The target was a VOC domain-containing protein from Burkholderiaceae: MHAHLRIARPVANLTRTERMYRDALDLSVLARFEDHDGFSGVMLGRKGLDYHFEFTHCPDHPIAPSPTPEDLIVFYLPDRPEWEAACERATAHDFMPVTSFNPYWDISGQTFEDADGYRIVLQNADWR

The starting design was a 64-residue minibinder: MELIVKMQDFDIFAFYATAEEALKNGELAEEAGVTVEEVAGYEVDYIEFYNKDGDFWAKIHLER

Modelled complex:
Amino acid sequence: MHAHLRIARPVANLTRTERMYRDALDLSVLARFEDHDGFSGVMLGRKGLDYHFEFTHCPDHPIAPSPTPEDLIVFYLPDRPEWEAACERATAHDFMPVTSFNPYWDISGQTFEDADGYRIVLQNADWR
Amino acid sequence: MELIVKMQDFDIFAFYATAEEALKNGELAEEAGVTVEEVAGYEVDYIEFYNKDGDFWAKIHLER
């Protein structure tokens, strides 16, 4: 399968989540929508990437995010200076560094938690 | 530059991919009521979708 990935997640505050992910992960707004059948959202990505995020909020039917500590999105950043800069951006933009549930992720990486409890890992390794 | 078009019920990312093709082939300019020359050299930057007067609309932000 050769496909583009969308990561769709409900959030409590669209404006906050947009700023956090845009600035921490060096992404751009691809699209926004307001009140499409009660849902508003923002798509964050970049031209040429094989993925994007879509964060949504429905004020009349809010969904409380309930990720487990092992519900992860992992970014592999093999270049050490790039990895260090990404960790600094994540911390500067309100991602909380946390101890990983699986200690494997703490060997060569840093797990971060966003404002809704969703976790990303910045892994200083080649995925191959 | 901003172009405004009326939407049907589409997947928003699917419209984003379609908008780039429609910009290149002249369909987006025609739909938005501008000339192909006015949009020459532009790319789609981002799209805002919104409701207005019971219809769903797209504002396409172009960059050069």
């Amino acid at each position: 399968m050769h496909a583009h990935l969308r990561i769709a997640r409900p959030v409590a505050n669209l404006t906050r989540t947009e700023r956090m992910y845009r600035d921490a992960l060096d992404l751009s707004v691809l699209a926004r929508f307001e009140d499409h059948d009660g849902f508003s959202g923002v798509m964050l990505g970049r031209k040429g990437l094989d993925y994007h995020f879509e964060f949504t909020h429905c004020p009349d039917h809010p969904i409380a995010p309930s990720p487990t500590p092992e519900d992860l999105i992992v970014f592999y950043l093999p270049d050490r200076p790039e990895w260090e800069a990404a960790c600094e951006r994540a911390t500067a933009h309100d991602f909380m560094p946390v101890t990983s549930f699986n200690p494997y992720w703490d060997i060569s990486g840093q797990t971060f938690e966003d404002a809704d409890g969703y976790r990303i890992v910045l892994q200083n390794a080649d995925w191959r | 530059m901003e172009l405004i078009v009326k939407m049907q019920d589409f997947d928003i990312f699917a419209f984003y991919a379609t908008a780039e093709e429609a910009l290149k082939n002249g369909e987006l300019a025609e739909e938005a009521g501008v000339t192909v020359e006015e949009v020459a050299g532009y790319e789609v930057d981002y799209i805002e979708f919104y409701n207005k007067d019971g219809d769903f609309w797209a504002k396409i932000h172009l960059e050069r």

All structures and binding outcomes described here were computed, and none was measured.

The first mutant, F10D, was a far better predicted binder than the starting design. F10, in a binder loop, had made no steady contact with the target, whereas D10 formed a backbone hydrogen bond to target H36, despite lying near the like charge of target D37. A small polar residue probably suited this loop better than an unpartnered aromatic ring. Elsewhere, binder F13 gained packing against target E54 and binder Y16 against target A31 and M43, while binder E20 lost its salt bridge to target K47. This mutant became the template, the design to which further substitutions were added.

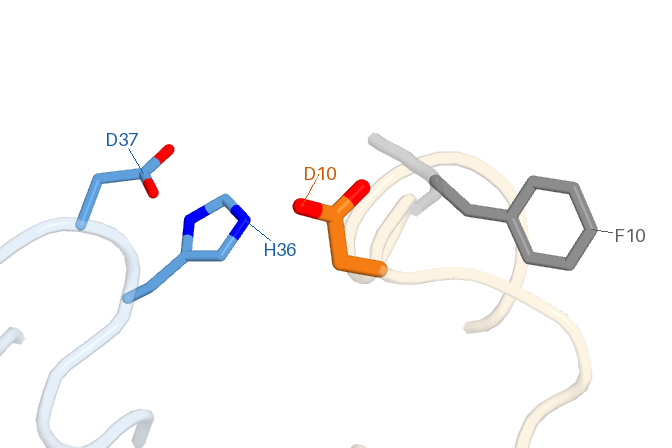
F10D near target H36 and D37, with the old binder laid onto the new pose, the old side chain gray, the new one orange and target residues blue. Here and below, any dashes link polar atoms that lie close in one sampled model; the text counts only contacts that most of the models share.

With E48K, computed binding went down sharply. E48, on the binder's second strand, had formed a salt bridge with target R32, and the mutant could not be placed reliably on the target. The charge reversal presumably turned attraction into repulsion.

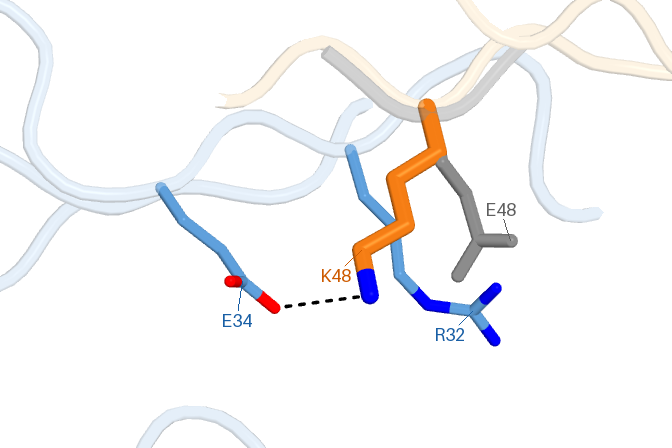
E48K with target R32 and E34.

N51T scored far below the template and had no dependable bound structure. N51, on the same strand, had only grazed target E34 and D35, so its contacts did not explain so large a loss.

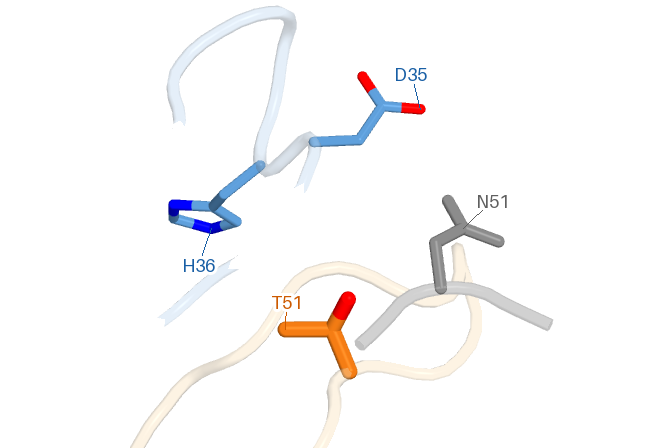
N51T, laid onto the template's pose, with target D35 and H36.

The triple mutant I12E/Y16N/Y50R was computed to be highly unfavorable, and its position on the target was uncertain. In the template's first helix, I12 had rested against target F33 and H36, and Y16 against target L30, A31 and M43. Binder Y50, on the second strand, had scarcely reached target E34. Polar replacements in the helix may have spoiled a largely nonpolar contact, but the three effects could not be separated.

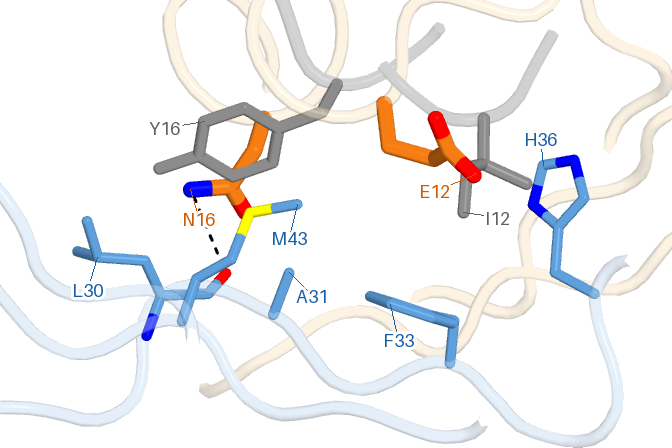
Y16N and I12E with target L30, A31, F33, H36 and M43.

F49K was predicted to diminish binding greatly, leaving no convincing complex. Binder F49 had paired its backbone with target R32 and E34 while its ring lay against target F33. Lysine offers the same backbone groups, so the likely cause was the exchange of that ring for a flexible, charged chain.

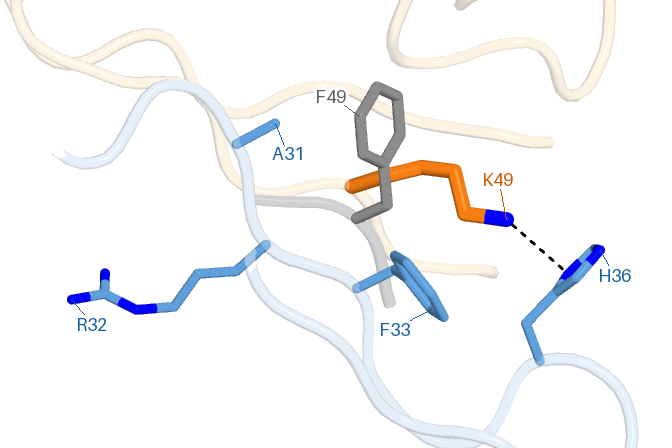
F49K with target A31, R32, F33 and H36.

V44H/Y46F/E48Q was a much poorer predicted binder, with no well-defined placement. Along the binder's second strand, V44 had lightly touched target K47, Y46 had covered target V29 and L30, and E48 had paired with target R32. Neutralizing that salt bridge was a plausible cause, although this mutant did not isolate it.

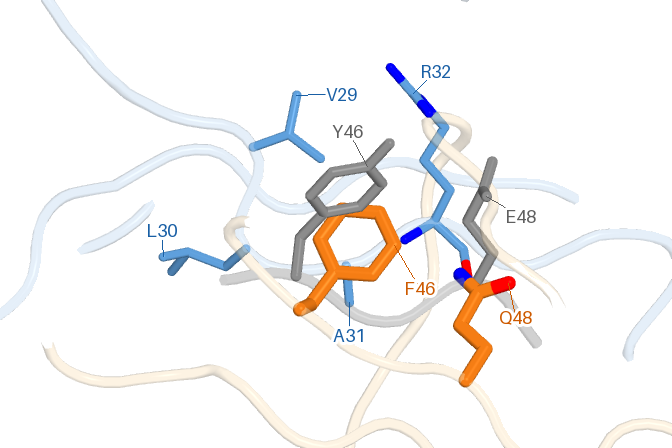
Y46F and E48Q, laid onto the template's pose, with target V29, L30, A31 and R32.

Computed binding fell steeply with E48V, and the bound arrangement was unresolved. Valine generally suits a strand and would not repel target R32. Together with E48K, this suggested that binder position 48 needed the negative charge itself.

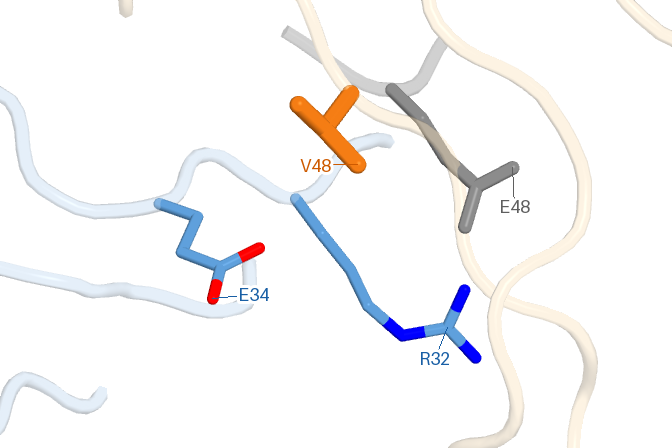
E48V with target R32 and E34.

F56R scored far below the template and yielded no trustworthy pose. F56, on the binder's third strand, had leaned against target H36, and a charged arginine was probably a poor substitute for an aromatic surface there.

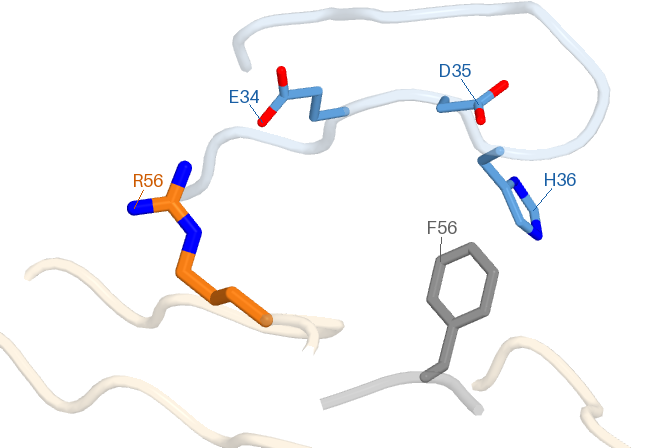
F56R, laid onto the template's pose, with target E34, D35 and H36.

V44D was computed to be strongly unfavorable, with no reliable complex. The marginal contact between binder V44 and target K47 did not account for this. Aspartate is a poor strand former and may have unsettled the binder's own fold.

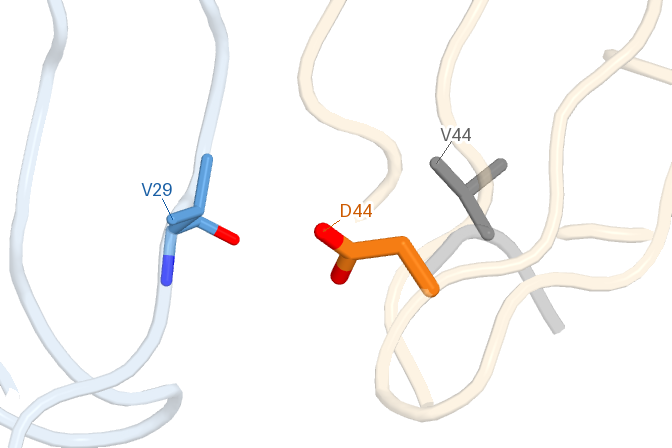
V44D, laid onto the template's pose, with target V29.

For I12V/Y46R/N51L, computed binding went far down, and the binder's placement was in doubt. The substitutions shortened the helix side chain facing target F33 and H36, put a charge where a ring had met target V29 and L30, and removed an amide near target E34 and D35. Any of them could have contributed.

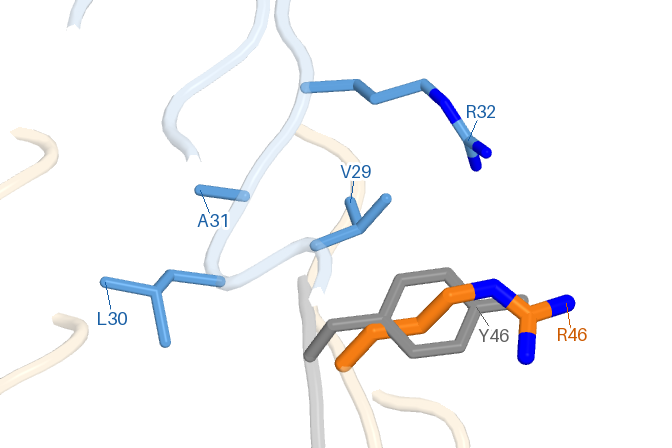
Y46R with target V29, L30, A31 and R32.

F49I gave a far poorer predicted binder that could not be positioned with confidence. Isoleucine is nonpolar but branched, so the contact with target F33 appeared to need the shape of a flat ring as well as hydrophobicity.

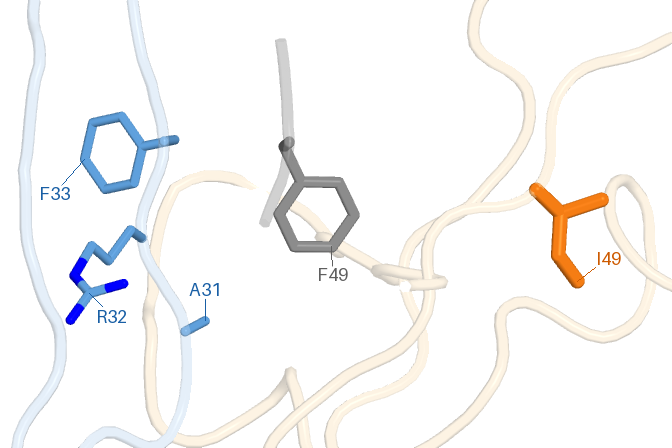
F49I, laid onto the template's pose, with target A31, R32 and F33.

I47V was predicted to diminish binding. This second-strand position kept its backbone hydrogen bonds with target L30 and R32, and binder N51 gained one to the backbone of target D35. The contacts left the decline unexplained, though the shorter side chain may have filled space less well.

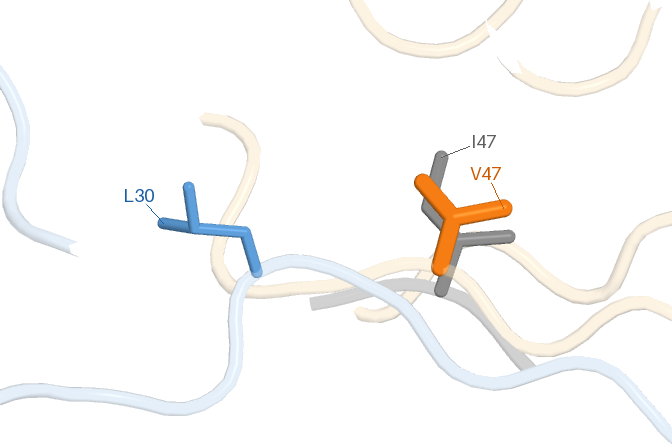
I47V with target L30.

With F13D, computed binding went up. F13, in the binder's first helix, had lain against target R6, F33, M43 and E54. D13 instead formed a salt bridge with target R6, which apparently outweighed both the lost packing and the nearby negative charge of target E54. Binder D10 added a hydrogen bond and packing with target H36, while binder I12 lost its packing against H36 and binder Y16 against target M43. The template now carried F10D/F13D.

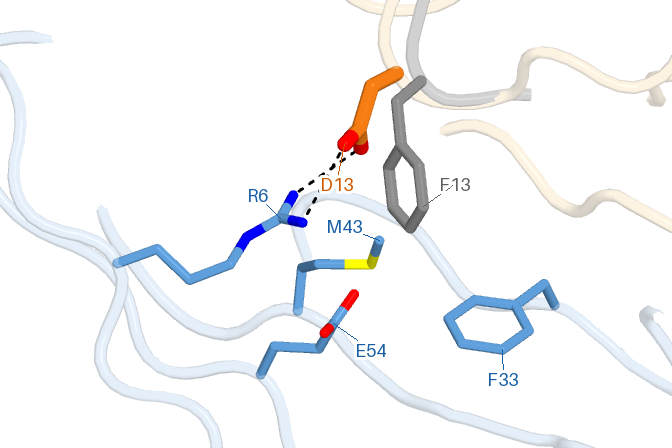
F13D with target R6, F33, M43 and E54.

F49A scored far below the new template. A49 retained the backbone pairing with target R32 and E34 and still touched target F33, although binder Y16 no longer packed against target A31. A methyl group buries much less surface than a ring, and backbone pairing seemingly could not compensate.

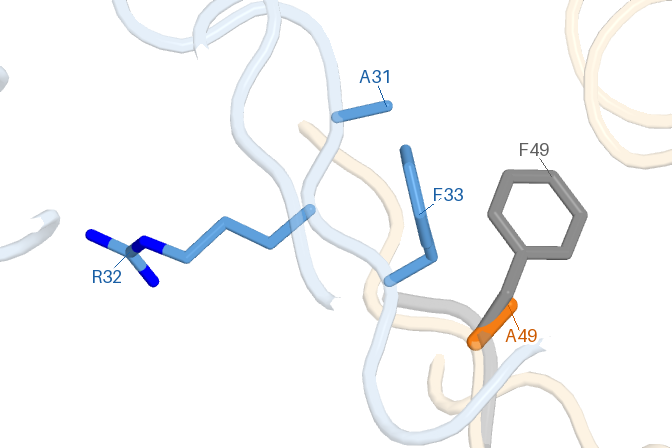
F49A with target A31, R32 and F33.

D13I was computed to be very unfavorable. The salt bridge gave way to glancing contacts with target R6 and M43, and binder D10 lost a hydrogen bond to target H36, though binder I12 regained its packing there. With both phenylalanine and isoleucine scoring below aspartate, charge pairing seemed to matter more here than nonpolar bulk.

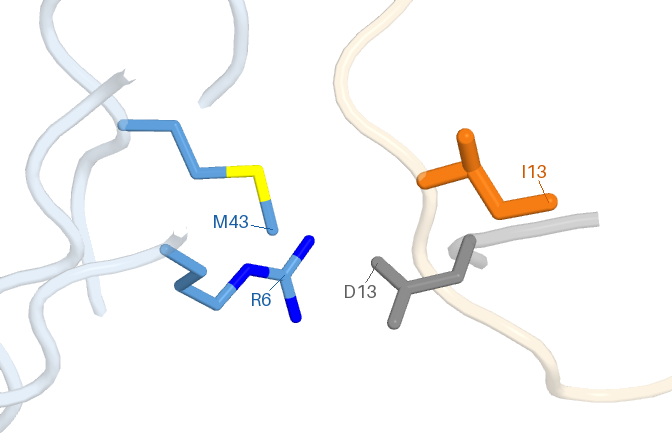
D13I with target R6 and M43.

F49L/Y50R/F56Y was a much poorer predicted binder. Binder L49 kept the backbone pairing and the contact with target F33, R50 remained at the fringe of target E34, and Y56 still met target H36. Only the packing of binder Y16 against target A31 disappeared, so the contacts explained little. Loss of the ring at position 49 would fit the other mutants there, but was not isolated here.

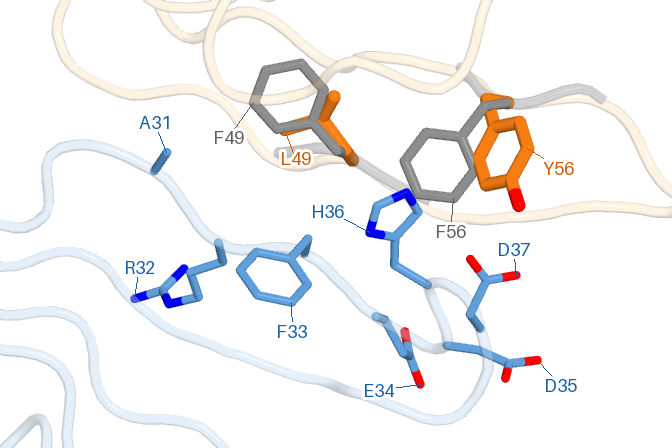
F49L and F56Y with target residues A31 through D37.

D10N left computed binding about the same, and the template kept aspartate. N10 preserved the backbone hydrogen bond to target H36 but lost the additional hydrogen bond and packing, while binder I12 regained contact with H36. Removing the like charge beside target D37 may have offset the losses, and a negative charge appeared unnecessary at this position.

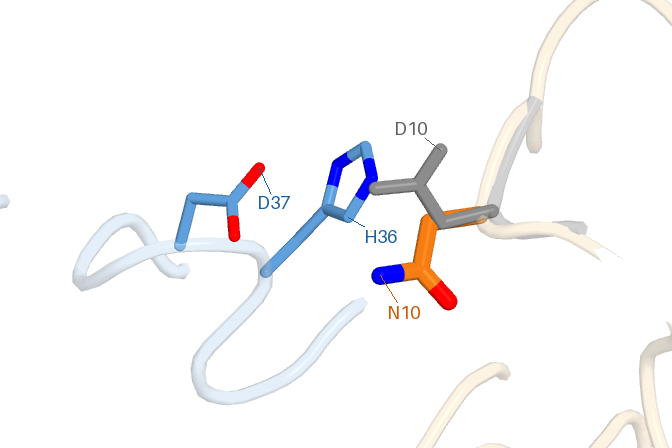
D10N with target H36 and D37.

Y16V/Y46F/E63Q was predicted to boost binding and became the template. In the binder's helix, Y16 had packed against target L30 and A31, whereas V16 only brushed target A31 and M43. Binder F46 covered target V29 and L30 as tyrosine had, and position 63, on the third strand, made no steady target contact before or after. Binder N51 gained hydrogen bonds to the backbone of target E34 and D35. At target H36, binder I12 gained packing and binder D10 lost a hydrogen bond. The binder may have settled into a better fit, but no single substitution could be credited.

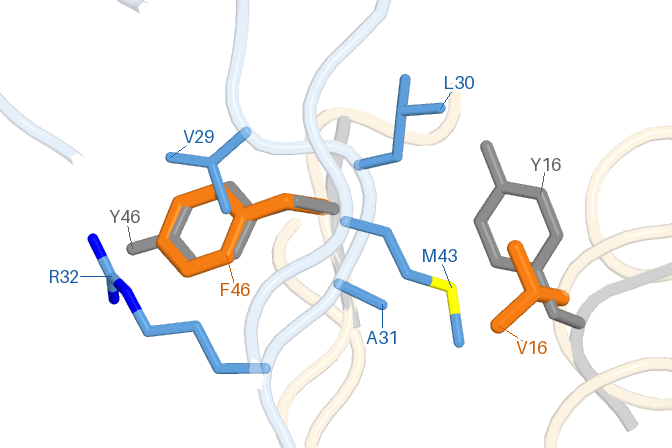
Y46F and Y16V with target V29, L30, A31, R32 and M43.

The best design overall, F10D/F13D/Y16V/Y46F/E63Q, was a far better predicted binder than the start and had a confidently modelled interface: MELIVKMQDDDIDAFVATAEEALKNGELAEEAGVTVEEVAGYEVDFIEFYNKDGDFWAKIHLQR

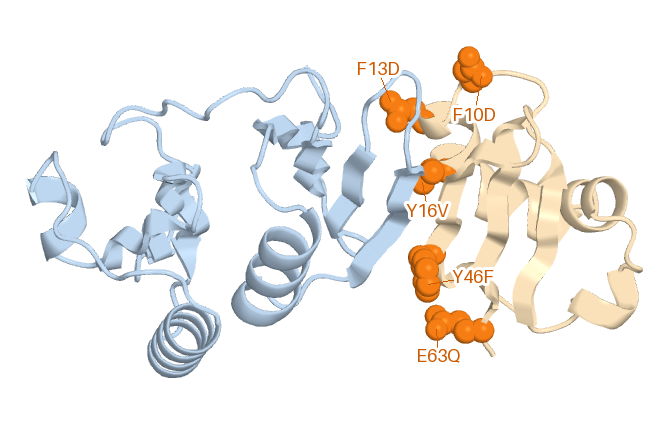
The whole final complex, with the target pale blue, the binder pale orange and side chains that differ from the start as orange spheres.

Against this target, the predictions favored a binder strand whose positions 47 and 49 paired with the backbone of target L30, R32 and E34. On that strand they preferred isoleucine to valine at 47, glutamate at 48 opposite target R32, and phenylalanine at 49 against target F33. Nearby, they favored aspartate at 13 opposite target R6 and a small polar residue, aspartate or asparagine, at 10 beside target H36. The best design also kept aromatic rings at 46 against target V29 and L30 and at 56 against target H36, isoleucine at 12 against target F33 and H36, and asparagine at 51 bonded to the target backbone. Its E43 formed a salt bridge with target K47 but was never varied.

The predictions argued against removing the negative charge at binder position 13 or 48, replacing the ring at 49 with an aliphatic or charged side chain, and introducing aspartate at 44, threonine at 51 or arginine at 56. Charged residues at 12 and 46 also appeared in much poorer predicted binders, though only alongside other substitutions.